User: The target is the UPF0235 protein DEALK_10200, possibly just one domain of it: MSQAYVNFRVQPGAKKTEAVGFYAGSIKIKVAAVPEKGAANAALIEYLSRELGLPKDAIQIIRGHFGRNKSVAFEGLTPEEVKRRLIP

The starting binder is a nanobody: QVQLVESGGGLVQAGGSLRLSCAASGFTRRILEMHWYRQAPGKEREWVAAIVVVDGTTHYADSVKGRFTISRDNAKNTVYLQMNSLKPEDTAVYYCNVMVQKDDDDYEEYWGQGTQVTVSA

Where do they meet?

Model: Mainly along the target's Gln60–Arg63 strand, the Gly64–Arg68 loop and Asn69. The binder's Glu33, His35, Tyr37, Asn97, Met99 and Glu109 surround target Arg63, while CDR2 and CDR3 meet the loop. Numbering is sequential along each chain, without an antibody scheme. All structures and binding outcomes here are predictions from modeled complexes, not measurements.

User: Take the starting design as the reference. How does Q101R+D105L affect the favorability of binding?

Model: It is predicted to go up, so this mutant becomes the reference. In CDR3, Gln101 has no steady contact, whereas Arg101 packs on target Phe66 and hydrogen-bonds to its backbone. Leu105 gives up the aspartate's salt bridge with target Arg68 but keeps the packing and adds a backbone hydrogen bond. Binder Asp106 takes over the salt bridge, and Leu32 gains contact with Phe66. Neither substitution can be credited alone.

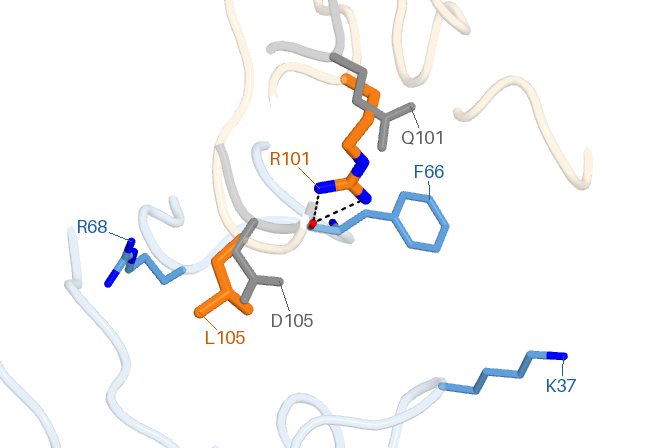
Q101R+D105L near target Lys37, Phe66 and Arg68, with old side chains gray, new ones orange and target residues blue. Here and below, any dashes link polar atoms that lie close in one sampled model; the text goes by what most predictions agree on, which may be fewer bonds.

User: Does V52Y weaken the interaction?

Model: Yes, it is predicted to weaken it greatly. Val52 in CDR2 rests against target His65 and Phe66, and with tyrosine no reliable complex emerges. The ring is probably too bulky for that space.

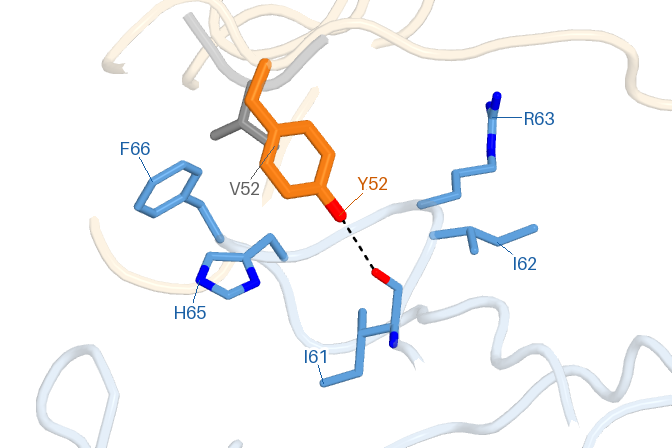
V52Y beside target Ile62, His65 and Phe66.

User: Is it true that E33G leaves binding unaffected?

Model: No, predicted binding drops sharply, and the binder's placement becomes uncertain. Glu33 in CDR1 packs on target Arg63 and His65, hydrogen-bonding to His65 and to the backbone of Gly64 and His65. Glycine has no side chain to maintain that network.

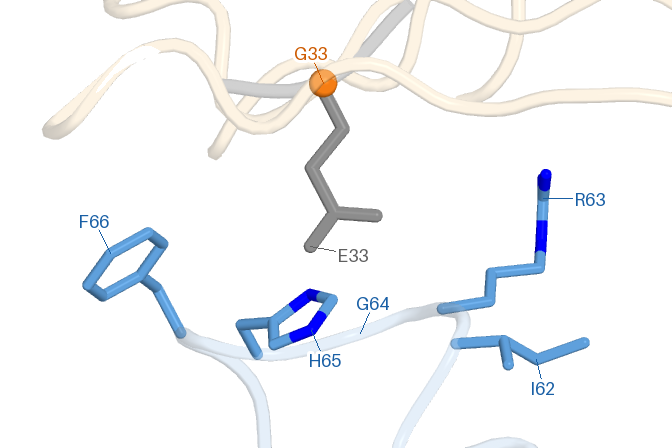
E33G overlaid on the reference pose, near target Arg63, Gly64 and His65.

User: Does the L105F+D106S mutant bind better or worse than the reference?

Model: Worse, by prediction. Phe105 keeps the leucine's contacts with target Arg68 and also reaches Pro35, but Ser106 loses the salt bridge to Arg68 and finds no steady partner. The missing charge is the likelier cause, though this pair alone cannot establish that.

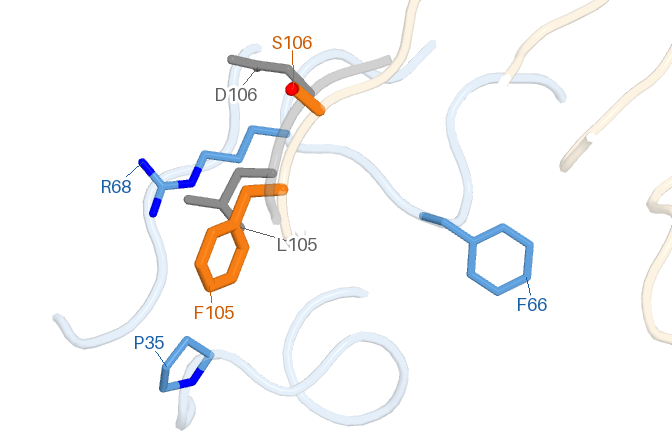
L105F+D106S with target Pro35, Phe66 and Arg68.

User: Consider M99L. Does it raise, lower or preserve binding?

Model: It raises predicted binding and is carried into the reference. Both side chains pack on target Arg63 from CDR3, so the contacts do not explain the gain. Leucine may fit the arginine's hydrocarbon stem more snugly than flexible methionine does.

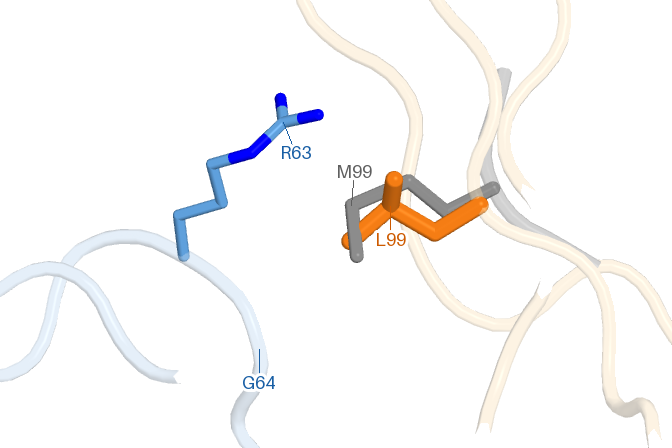
M99L beside target Arg63 and Gly64.

User: Does the H35Y+V52N mutant lose grip on the target?

Model: Yes, its modeled grip loosens greatly, with no dependable binding arrangement. His35 in CDR1 packs on target Arg63, where tyrosine may be too large. Asn52 puts a polar amide where valine meets target His65 and Phe66. Either substitution could be responsible.

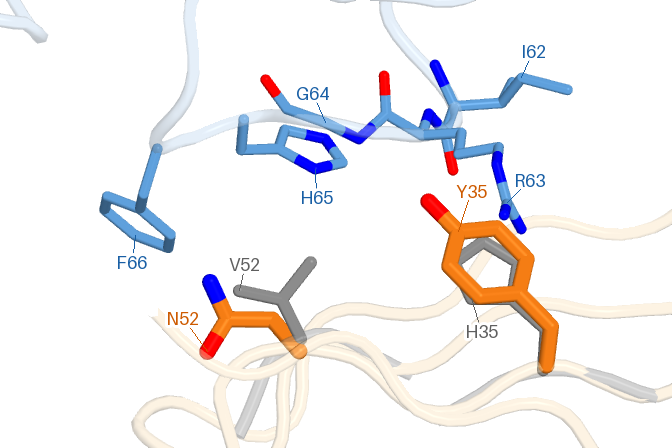
H35Y+V52N overlaid on the reference pose, near target Arg63, His65 and Phe66.

User: What does L32G+E33R do to the favorability of binding?

Model: It falls steeply in the prediction, and the complex is no longer well defined. Gly32 removes the side chain lying against target Phe66. Arg33 replaces the glutamate's hydrogen-bond acceptors with a positive charge next to target Arg63, which plausibly repels it. The two effects cannot be separated.

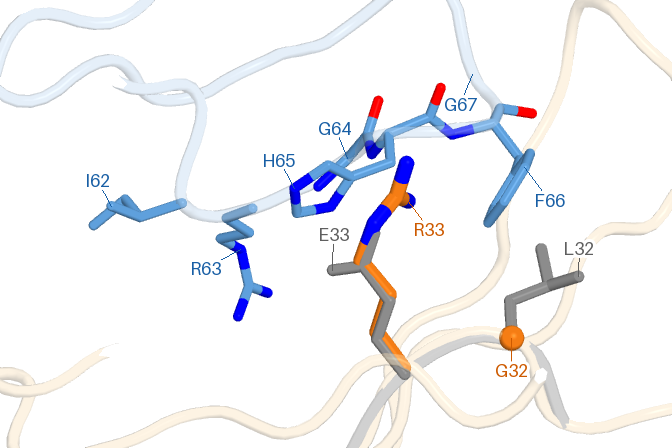
L32G+E33R overlaid on the reference pose, near target Arg63, His65 and Phe66.

User: Is the interaction weakened by N97D?

Model: No, the predicted interaction is essentially unaffected, and the reference keeps Asn97. This CDR3 residue's hydrogen bond to target Arg63 becomes a salt bridge. With binder Glu33 and Glu109 already nearby, another acid may only just repay the cost of shedding its water.

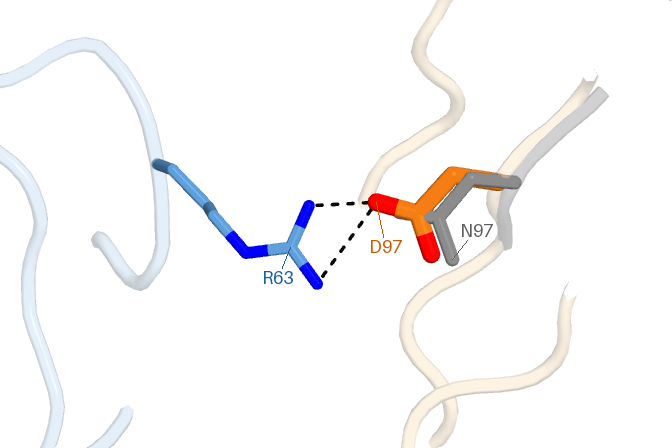
N97D beside target Arg63.

User: Does E33L+Y107Q leave binding as it is?

Model: No, a large drop is predicted, with no convincing docked structure. Leucine cannot make Glu33's side-chain hydrogen bonds. Tyr107 in CDR3 lies over target Gly64, Gly67 and Asn69 and hydrogen-bonds to the Asn69 backbone, and glutamine lacks its flat ring. Since position 33 also changes, the tyrosine's own importance stays uncertain.

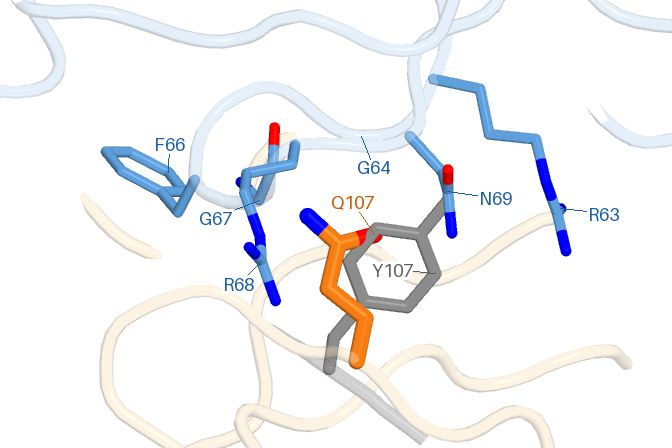
Y107Q overlaid on the reference pose, near target Gly64, Gly67 and Asn69.

User: Is E33D a better or worse binder than the reference?

Model: It is predicted to be far worse, and it cannot be placed reliably on the target. Aspartate keeps the charge but is one carbon shorter. Reaching target Gly64 and His65 apparently takes glutamate's length as well as its carboxylate.

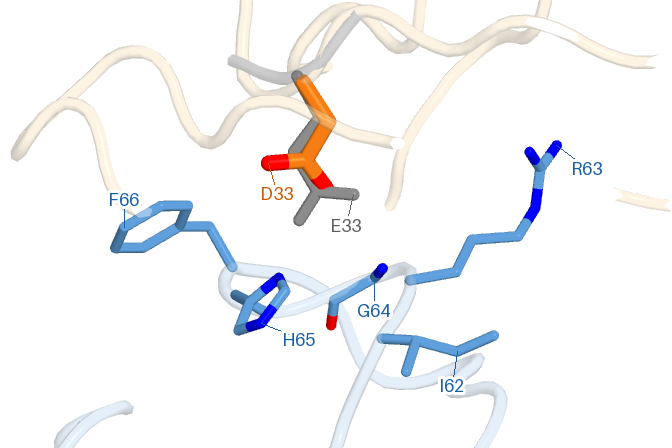
E33D overlaid on the reference pose, near target Arg63, Gly64 and His65.

User: Take D104N. Is binding raised, lowered or preserved?

Model: Predicted binding is preserved, and the reference stays as it is. Asp104 in CDR3 only grazes target Lys37, and asparagine makes no lasting contact, so there seems to be little to lose.

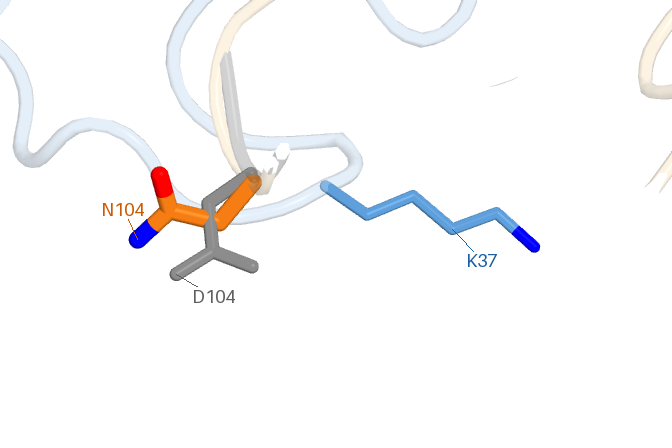
D104N near target Lys37.

User: With L105F alone, does the binder lose grip?

Model: No, its predicted grip stays the same, and Leu105 remains. Both residues pack on target Arg68 and share a backbone hydrogen bond with it, which needs no particular side chain. This points to D106S as the cost in the earlier pair, although the reference now also carries M99L.

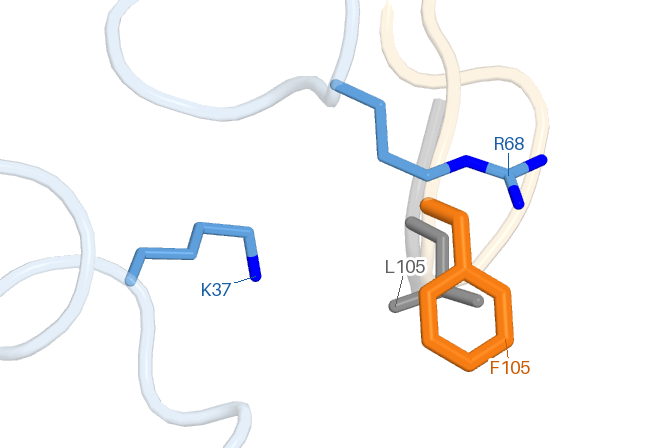
L105F with target Lys37 and Arg68.

User: How does the favorability of binding respond to L99A?

Model: It is predicted to go down a long way, leaving the binding arrangement unresolved. Alanine's methyl group is probably too small to replace leucine's packing on target Arg63.

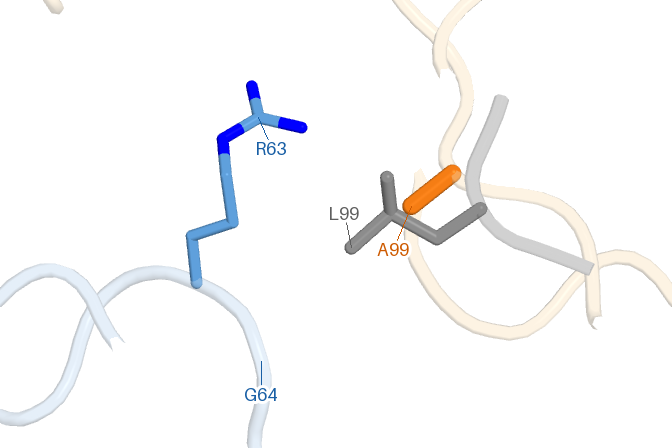
L99A beside target Arg63 and Gly64.

User: Does E109W weaken the interaction with the target?

Model: Yes, severely in the prediction, which yields no trustworthy complex. Glu109 in CDR3 forms a salt bridge with target Arg63. Tryptophan removes the charge and adds bulk, and either could matter.

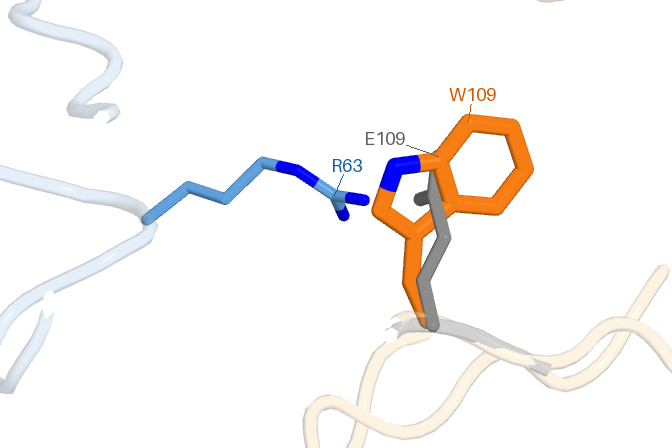
E109W overlaid on the reference pose, near target Arg63.

User: Is binding unaffected by L99I?

Model: No, predicted binding drops heavily. Isoleucine still packs on target Arg63, and binder Lys65 even gains a salt bridge with target Glu75, so the contacts do not account for the loss. Isoleucine branches closer to the backbone than leucine or methionine, a shape that may fit poorly here.

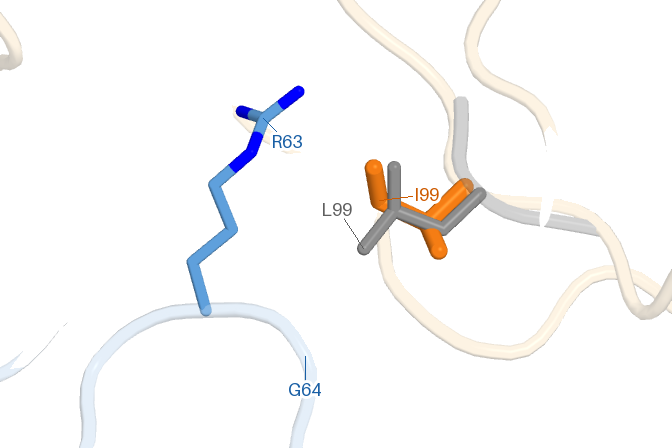
L99I beside target Arg63 and Gly64.

User: How does L99E+L105D compare with the reference, better or worse?

Model: It is predicted to bind far worse, without a settled position on the target. Acids replace the leucines packing on target Arg63 and Arg68. The starting design accommodates Asp105, so suspicion falls on Glu99, which would crowd more negative charge near binder Glu33 and Glu109. It is not tested alone, however.

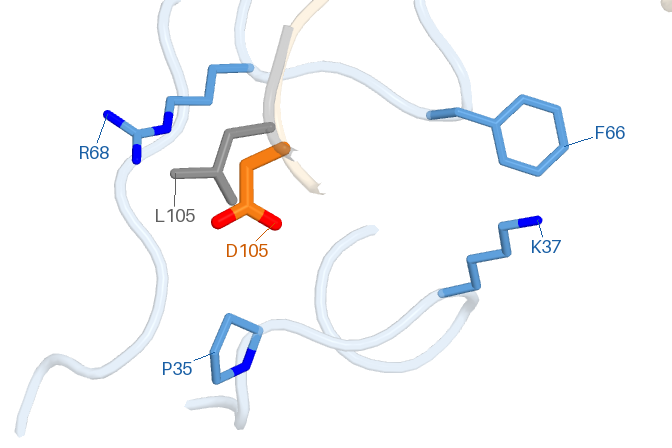
L105D with target Pro35, Lys37, Phe66 and Arg68.

User: Consider E109M. Does binding rise, fall or hold?

Model: It falls sharply in the prediction, and the docking is uncertain. Methionine is close to glutamate in size but cannot form the salt bridge with target Arg63. That suggests the lost charge is enough to explain the tryptophan result too.

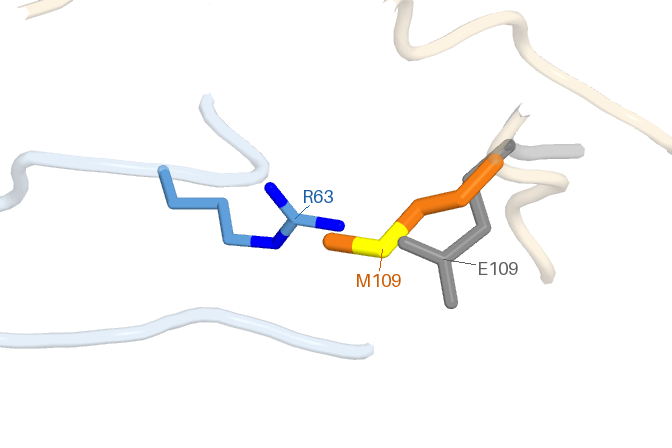
E109M overlaid on the reference pose, near target Arg63.

User: Does H59L loosen the binder's grip?

Model: No, its predicted grip tightens, and this mutant becomes the reference. In the preceding reference, His59 in CDR2 packs on target Gln60 and Ile62 and hydrogen-bonds to the Ile61 backbone. Leucine keeps the packing without that bond. A nonpolar partner for Ile62 is plausibly worth more than the polar contact.

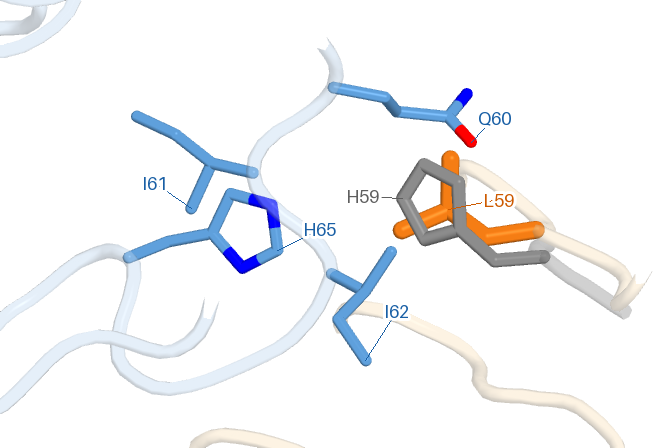
H59L with target Gln60, Ile61, Ile62 and His65.

User: Which design is best overall?

Model: The one carrying H59L+M99L+Q101R+D105L. It is predicted to bind far better than the starting design, with moderate confidence in the modeled interface.

Its sequence is: QVQLVESGGGLVQAGGSLRLSCAASGFTRRILEMHWYRQAPGKEREWVAAIVVVDGTTLYADSVKGRFTISRDNAKNTVYLQMNSLKPEDTAVYYCNVLVRKDDLDYEEYWGQGTQVTVSA

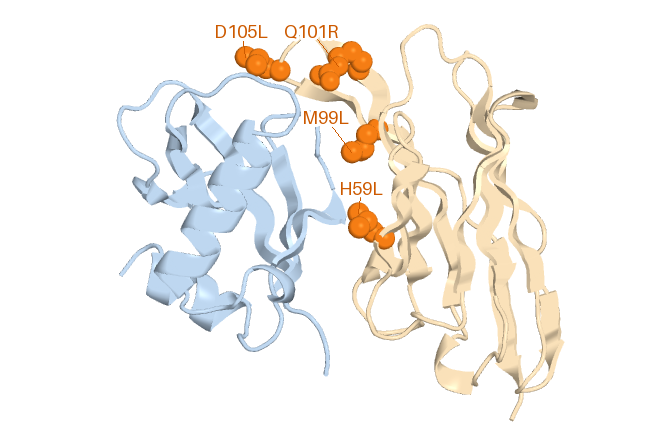
The whole final complex, with the target pale blue, the binder pale orange and side chains that differ from the start as orange spheres.

User: What does this target want from a binder?

Model: The predictions favor a close-fitting surround for target Arg63: a salt bridge from binder Glu109, packing from Leu99, and Glu33 reaching past it to Gly64 and His65. Binder His35 and Tyr37 complete the surround, and position 97 accepts asparagine or aspartate.

Elsewhere they favor compact, nonpolar Val52 against target His65 and Phe66, and Leu59 against target Ile62. Binder Arg101 and Leu105 help as a pair along the target loop, with phenylalanine equally acceptable at 105. An acid at 106 appears useful, pairing with target Arg68 and, in the final design, Arg9. Binder Tyr107 covers the loop's glycines, though its contribution is not isolated.

The predictions argue against shortening or replacing Glu33, removing the charge at 109, putting a bulky ring at 52, and using alanine or isoleucine at 99. Even conservative substitutions can be costly around target Arg63, where length and shape seem to matter as much as charge.